# Mutating a minibinder against an Enterobacterales lipoprotein

The target was a lipoprotein from Enterobacterales.

Target sequence: MKKIMIALSLSLLAGCVDMGRVGLHPETKTAYFDGHPYQVESCLTKAAQDRRLYLEQDDPLPNGGKRFNLMQDNETAAWVEIEKFNHHQTSATFYYDPKASDISASVSAMISACKTSR

Starting binder sequence: NPEENLSPYDRFIDYLVKKIANQIARIAKALRDGKADDEEYRKKLKSALATYISYLRELLSDTSNPSIRARIITLITIAEALIA

All structures and binding effects described here came from computation, so they are plausible estimates and not measurements.

1. The first candidate changed arginine 11 to serine in the starting binder, which served as the initial reference. In the binder's first helix, Arg11 had formed salt bridges with the target's Glu81 and Glu83 and rested against Leu61, close to the like-charged Arg67. Predicted affinity fell, and no reliable binding pose emerged. Serine was probably too short, and lacked the charge, to engage the glutamates.

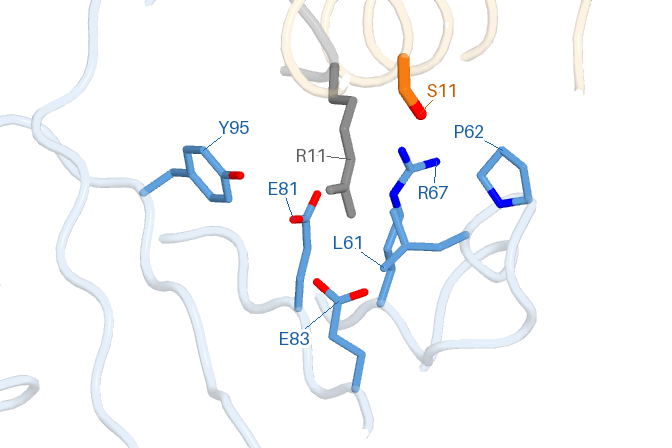
Arginine 11 to serine near the target's Leu61, Glu81 and Glu83, with the old side chain in gray, the new one in orange and target residues in blue. Each close-up shows one of several predicted models, with close polar atoms joined by dashes; the discussion ignores those that don't recur across predictions.

2. The next candidate combined lysine 19 to tyrosine with tyrosine 55 to isoleucine. Lys19 had paired with the target's Asp58 and lain against Trp79, while Tyr55, in the binder's second helix, had touched the target's Leu24. Computed binding went down, and the binder's placement became uncertain. Either the lost charge pair or the smaller side chain at 55 could have been responsible.

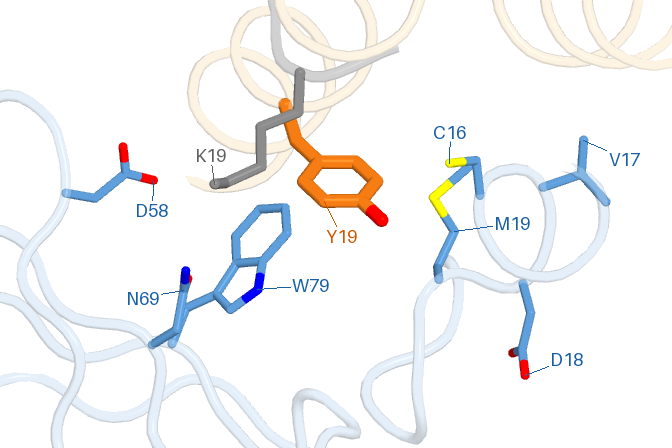
Lysine 19 to tyrosine, with the target's Met19, Asp58 and Trp79.

3. Arginine 11 to leucine was tested with glutamate 58 to asparagine. Arg11 had engaged the target's Glu81 and Glu83; the binder's Glu58 had contacted the target's Leu24 and hydrogen-bonded to His25. The pair was computed to be unfavorable and gave no dependable pose. Leucine could not form salt bridges, and asparagine may have been too short to reach His25.

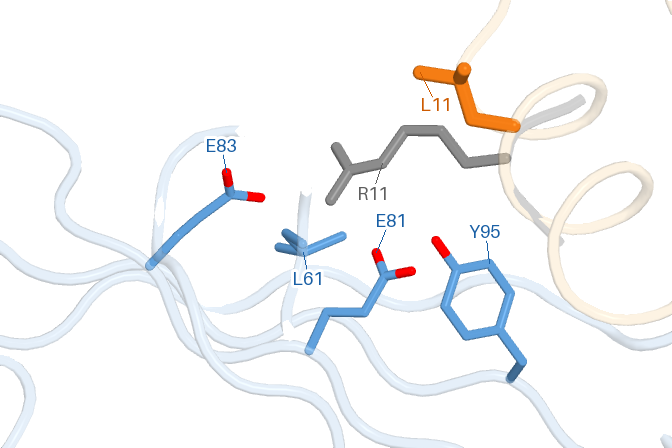
Arginine 11 to leucine, overlaid on the reference pose, with the target's Leu61, Glu81 and Glu83.

4. This candidate carried phenylalanine 12 to aspartate and leucine 59 to glutamate. Phe12 had nestled among the target's Val22, Pro26, Trp79 and Tyr95, and Leu59 had met the target's Leu24. Predicted affinity was lower, with no trustworthy arrangement of the complex. Both mutations put charges against largely nonpolar surfaces, which probably offered little compensation for the water they would have to shed.

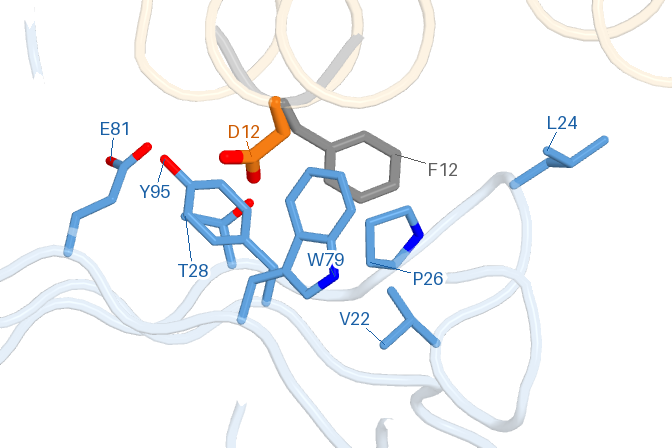
Phenylalanine 12 to aspartate, overlaid on the reference pose, with the target's Val22, Pro26, Trp79 and Tyr95.

5. Arginine 11 to threonine was paired with glutamate 58 to alanine, replacing the binder's partners for the target's Glu81 and Glu83 and for its His25, respectively. Computed binding went down, and the pose was again unresolved. Three uncharged replacements for Arg11 had now accompanied a predicted loss, suggesting that the acidic patch needed a long, positive side chain.

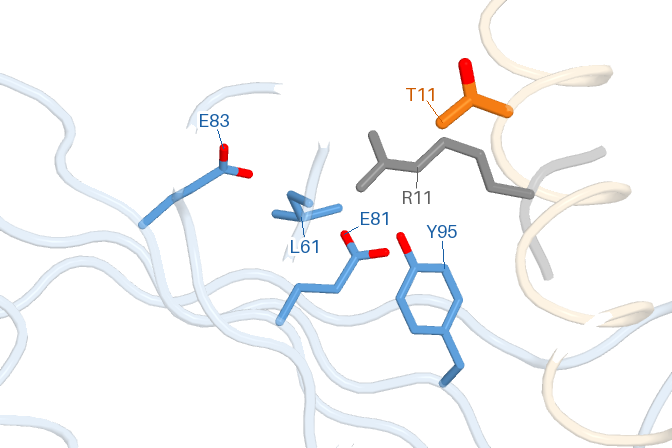
Arginine 11 to threonine, with the target's Leu61, Glu81 and Glu83.

6. Two mutations in the first helix followed: proline 8 to leucine and isoleucine 20 to asparagine. Pro8 had sat against the target's Thr28 and Tyr95, with its backbone hydrogen-bonded to Tyr95, whereas Ile20 had only grazed the target's Val17. Predicted affinity fell, leaving no convincing pose. Leucine may have fitted poorly, or asparagine, a weak helix former, may have unsettled the binder.

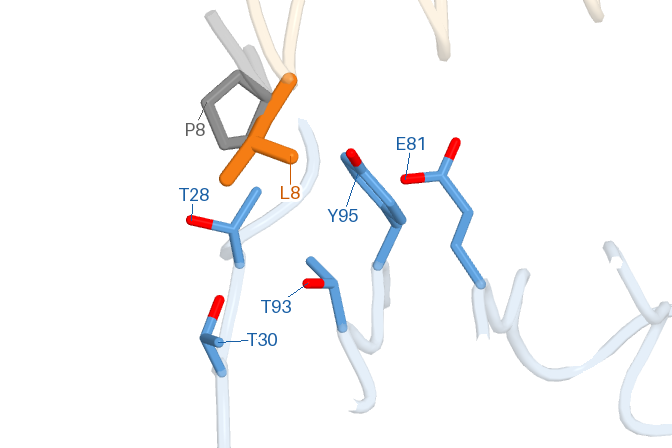
Proline 8 to leucine, with the target's Thr28, Thr93 and Tyr95.

7. A single mutation, tyrosine 9 to methionine, came next. Tyr9 had hydrogen-bonded to the backbone of the target's Leu24 and leaned on Pro26. Predicted affinity rose sharply, and this candidate became the reference. Met9 kept the Pro26 contact but lost the hydrogen bond, so the contacts alone did not explain the gain. A flexible, nonpolar side chain may have settled against this target loop more easily than a rigid ring.

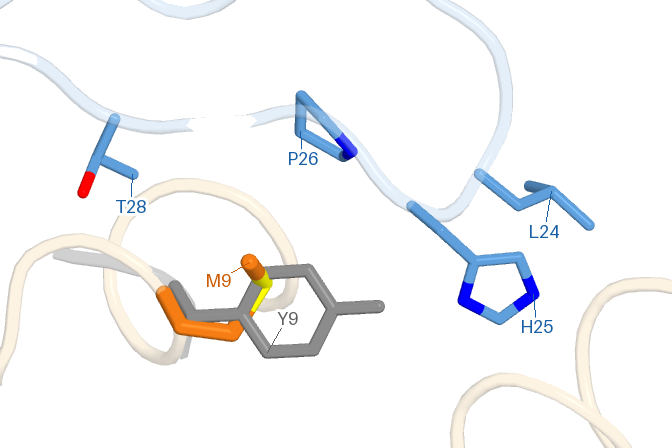
Tyrosine 9 to methionine, with the target's Leu24, His25 and Pro26.

8. Lysine 18 to histidine altered a first-helix residue that had only brushed the target's Asp59. Computed binding was essentially unchanged, and the reference was kept. His18 made the same marginal contact, while the binder's Tyr41 lost a hydrogen bond to the target's Ser9. Position 18 was probably too peripheral to matter much.

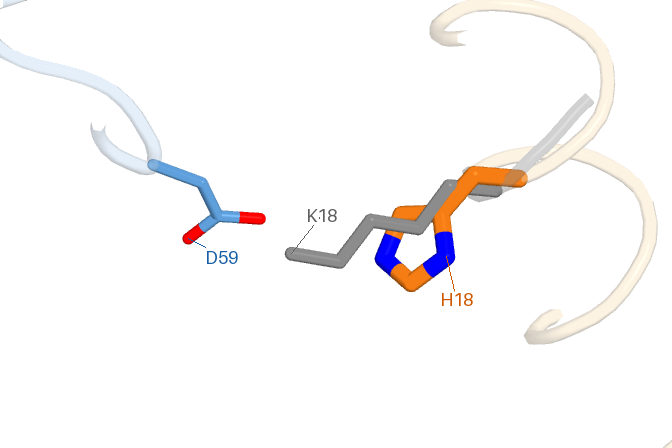
Lysine 18 to histidine, with the target's Asp59.

9. Proline 8 to lysine was combined with tyrosine 15 to arginine. Pro8 had touched the target's Thr28 and Tyr95; Tyr15 had hydrogen-bonded to the target's Asp58 and Asp59 and lain against Arg67 and Trp79. Predicted affinity stayed level, so neither mutation was adopted. Lys8 kept the backbone bond to Tyr95 and gained a salt bridge with the target's Glu83 and a hydrogen bond to Thr93. Arg15 paired with the target's Asp58 and bonded to Asn69, but sat near Arg67, where repulsion may have offset the new attractions.

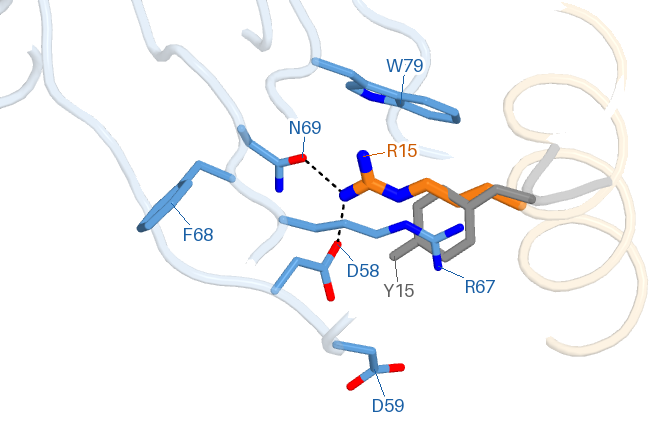
Tyrosine 15 to arginine, with the target's Asp58, Arg67, Asn69 and Trp79.

10. Tyrosine 41 to phenylalanine and tyrosine 55 to tryptophan both altered the second helix. Tyr41 had hydrogen-bonded to the target's Ser9, and Tyr55 had contacted the target's Met19 and Leu24. Computed binding went up, and both were carried into the new reference. Phe41 lay against the target's Ser9 and Leu12, while Trp55 kept the earlier contacts and also reached the target's Val17. Broader nonpolar packing probably helped, although the two contributions could not be separated.

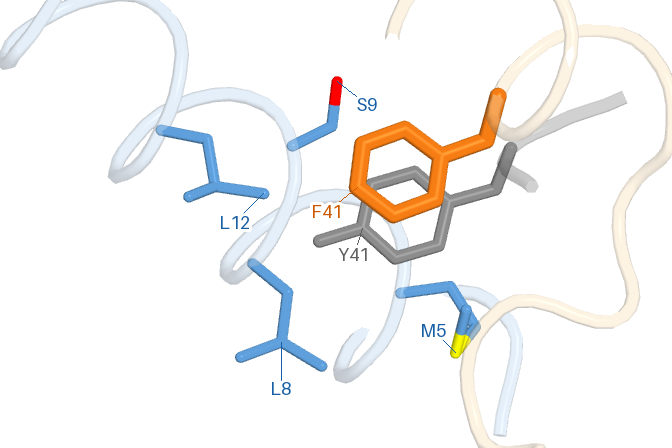
Tyrosine 41 to phenylalanine, with the target's Leu8, Ser9 and Leu12.

11. Two charges were reversed: glutamate 3 to lysine and lysine 19 to glutamate. Glu3, in the binder's opening loop, had touched the target's Pro62, and Lys19 had engaged the target's Asp58 and Trp79. Predicted affinity was lower. Lys3 found no stable partner, Glu19 lay near the target's Asp59, and the binder's Tyr15 lost hold of Asp58. Trading a salt bridge for repulsion was a likely cause, though it was not isolated.

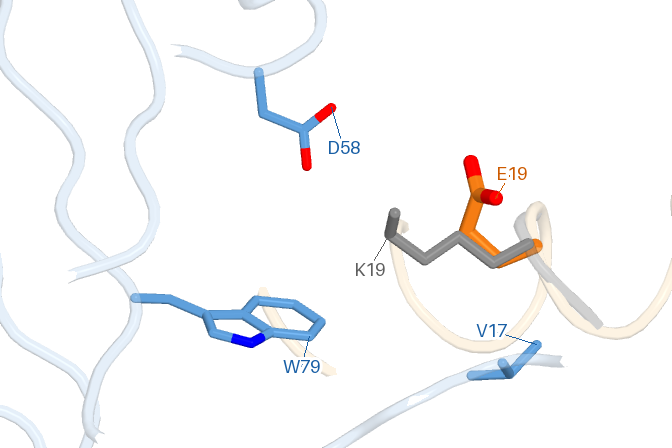
Lysine 19 to glutamate, with the target's Val17, Asp58 and Trp79.

12. Arginine 11 to leucine was now tested alone. In the reference, Arg11 still contacted the target's Leu61 and formed salt bridges with Glu81 and Glu83. Predicted affinity fell steeply, and the binder had no well-defined pose. Nonpolar bulk apparently could not substitute for charge pairing here, even with the gains made elsewhere.

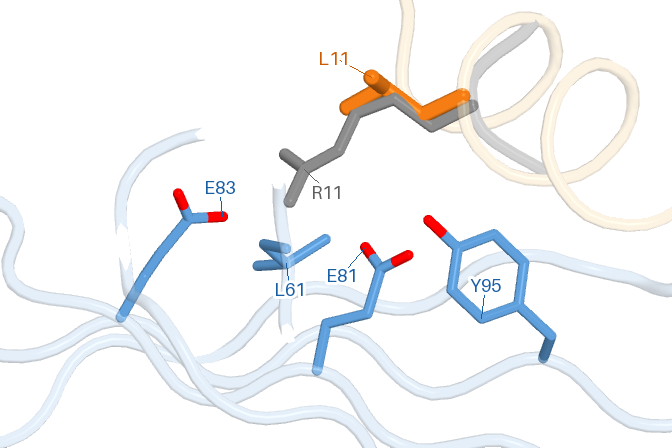
Arginine 11 to leucine, overlaid on the reference pose, with the target's Glu81, Glu83 and Tyr95.

13. Leucine 16 to aspartate replaced a first-helix residue that had rested on the target's Met19. The mutation was computed to be unfavorable. Asp16 touched the target's Met19 and Trp79, and the binder's Lys19 lost its salt bridge with the target's Asp58. Although nonpolar contacts appeared elsewhere, a carboxylate in these hydrophobic surroundings was probably costly.

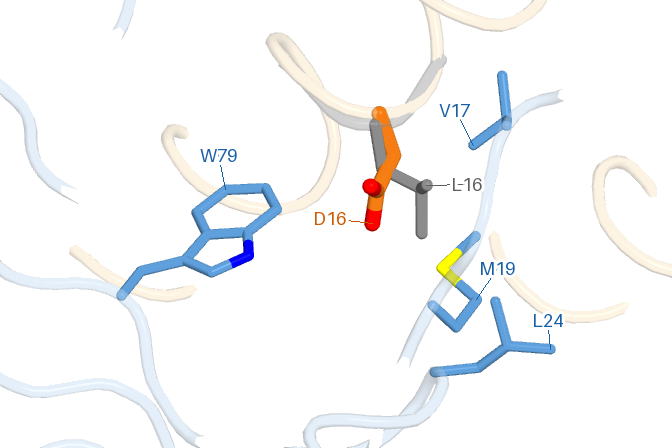
Leucine 16 to aspartate, with the target's Val17, Met19 and Trp79.

14. Glutamate 4 to leucine was joined with arginine 26 to tryptophan. Glu4 had touched the target's Asn63, while Arg26 had hydrogen-bonded to the target's Ser11 and contacted Leu12. Computed binding hardly moved, and the reference stood. Leu4 still met Asn63, and Trp26 met Leu12 without the hydrogen bonds, suggesting that those bonds were dispensable or offset by packing.

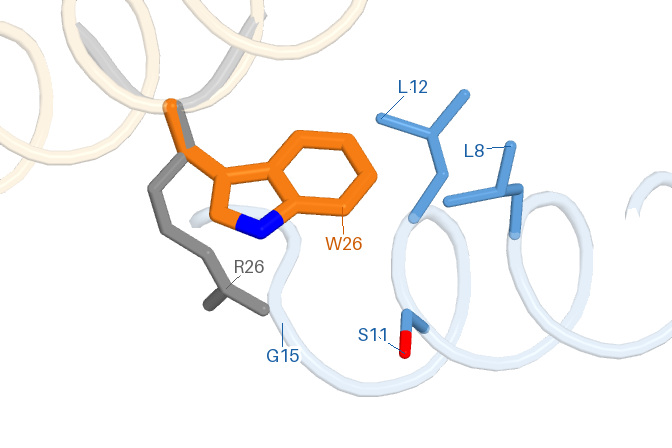
Arginine 26 to tryptophan, with the target's Ser11, Leu12 and Gly15.

15. This candidate carried tyrosine 15 to isoleucine and glutamine 23 to valine. Tyr15 had bonded to the target's Asp58 and Asp59 and touched Arg67 and Trp79; Gln23 had bonded to the backbone of the target's Gly15 and touched Cys16. Predicted affinity was higher, making this the new reference. Ile15 retained contact with Arg67 and Trp79, and Val23 sat against the target's Cys16 and Val17. Compact nonpolar packing may have outweighed the lost hydrogen bonds, but neither mutation could be credited alone.

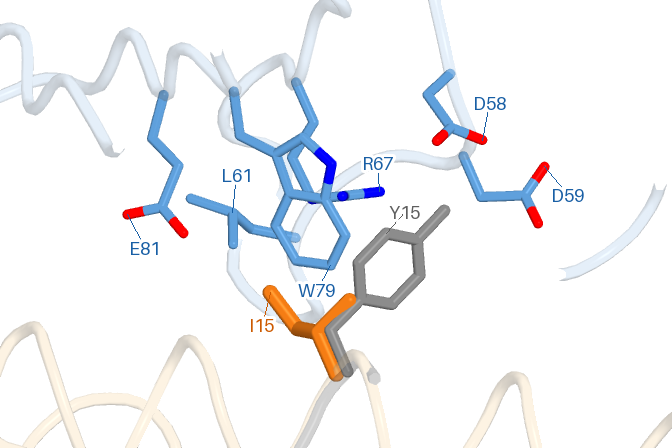
Tyrosine 15 to isoleucine, with the target's Asp58, Asp59, Arg67 and Trp79.

16. Glutamate 3 to glutamine and glutamate 58 to glutamine removed two binder charges. Glu3 had skimmed the target's Pro62, and Glu58 had touched the target's Leu24 and hydrogen-bonded to His25. Predicted affinity held steady, and neither was retained. Gln3 had no lasting contact, while Gln58 reproduced the glutamate's interactions, implying that the charge at 58 was unnecessary.

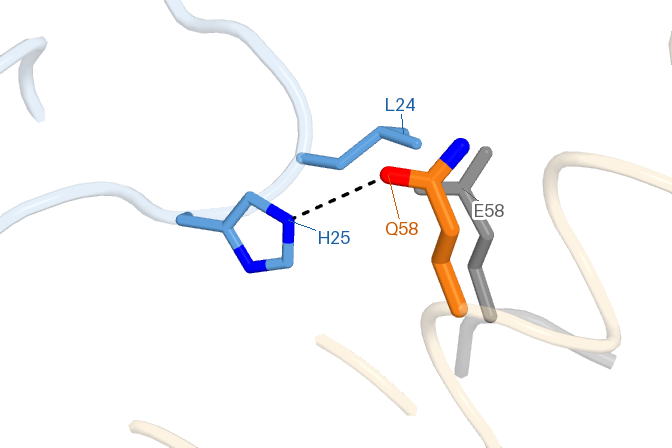
Glutamate 58 to glutamine, with the target's Leu24 and His25.

17. Glutamate 4 to glutamine changed a loop residue that had no persistent target contact in this reference. The mutation was computed to be neutral and was not kept. Gln4 just reached the target's Asn63, and the binder's Phe41 picked up a contact with the target's Leu12. The opening loop appeared to contribute little.

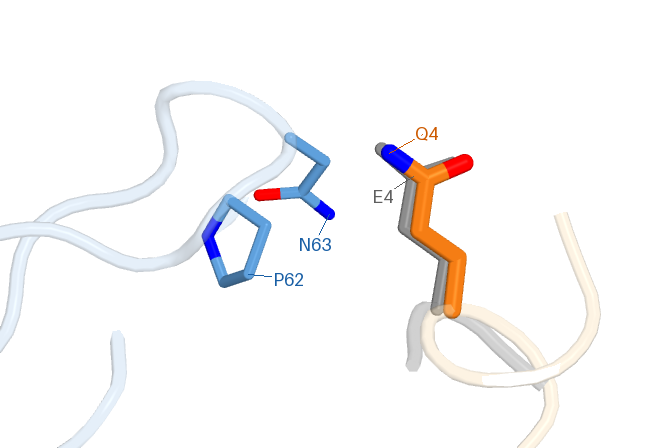
Glutamate 4 to glutamine, with the target's Pro62 and Asn63.

18. Glutamate 40 to arginine was tested with aspartate 62 to leucine, both in the second helix. Glu40 had lacked a regular partner, whereas Asp62 had hydrogen-bonded to the target's His25. Computed binding remained about the same, as did the choice of reference. Arg40 also made no steady contact. Leu62 rested against His25 and the binder's Leu59 met the target's Leu24, so packing may have replaced the hydrogen bond.

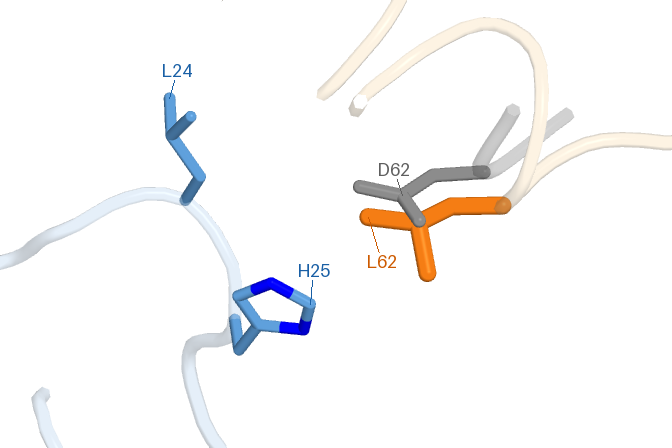
Aspartate 62 to leucine, with the target's Leu24 and His25.

19. Isoleucine 15 to arginine replaced a residue that had lain against the target's Arg67 and Trp79. Predicted affinity fell. Arg15 kept those contacts, formed a salt bridge with the target's Asp58 and hydrogen-bonded to Asn69, but again brought positive charge beside Arg67. As in candidate 9, the added polar contacts brought no predicted gain, perhaps because repulsion and loss of hydration counted against them.

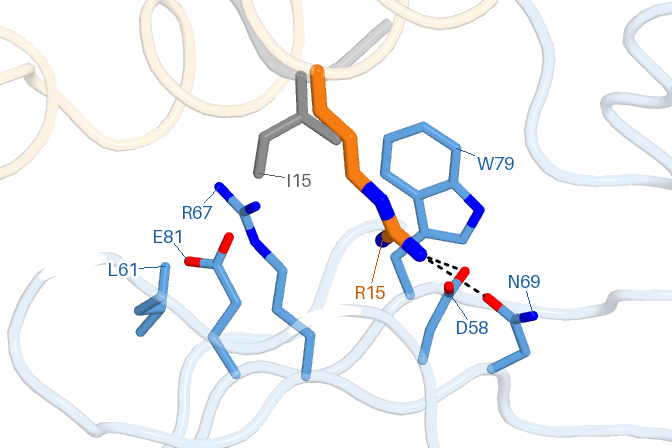
Isoleucine 15 to arginine, with the target's Asp58, Arg67, Asn69 and Trp79.

Candidate 15 was therefore the best design, with a confidently modelled interface and a far higher predicted affinity than the start. It carried tyrosine 9 to methionine, tyrosine 15 to isoleucine, glutamine 23 to valine, tyrosine 41 to phenylalanine and tyrosine 55 to tryptophan.

Final binder sequence: NPEENLSPMDRFIDILVKKIANVIARIAKALRDGKADDEEFRKKLKSALATYISWLRELLSDTSNPSIRARIITLITIAEALIA

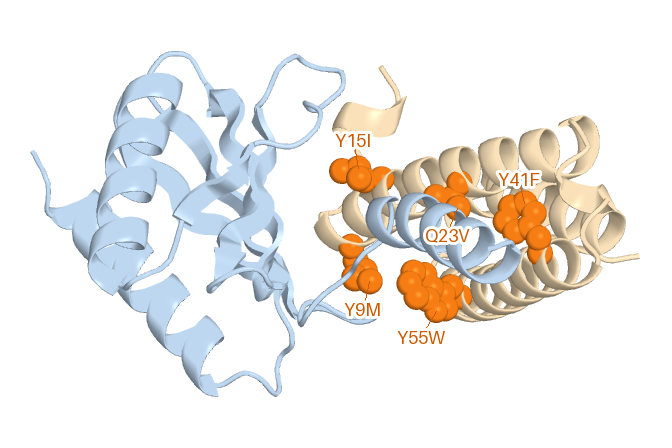
The final complex, with the target in pale blue, the binder in pale orange and side chains that differ from the start as orange spheres.

For this target, the predictions favored a hydrophobic binding face supported by well-placed positive charges. The clearest requirement was the binder's Arg11, facing the target's Glu81 and Glu83. The binder's Lys19, opposite the target's Asp58, and Phe12, among the target's Val22, Pro26, Trp79 and Tyr95, also appeared important, although both were changed only alongside other mutations.

Around these, the predictions favored nonpolar binder residues: methionine at 9 against the target's Pro26, isoleucine at 15 against its Trp79 and leucine at 16 against its Met19. Valine at 23, phenylalanine at 41 and tryptophan at 55, each adopted as part of a pair, covered the target's largely hydrophobic N-terminal helix and the loop after it. Binder positions 3, 4, 18, 26, 40, 58 and 62 each tolerated at least one substitution. The predictions argued against uncharged residues at 11, acidic residues at 12, 16 or 19, and arginine in place of isoleucine at 15.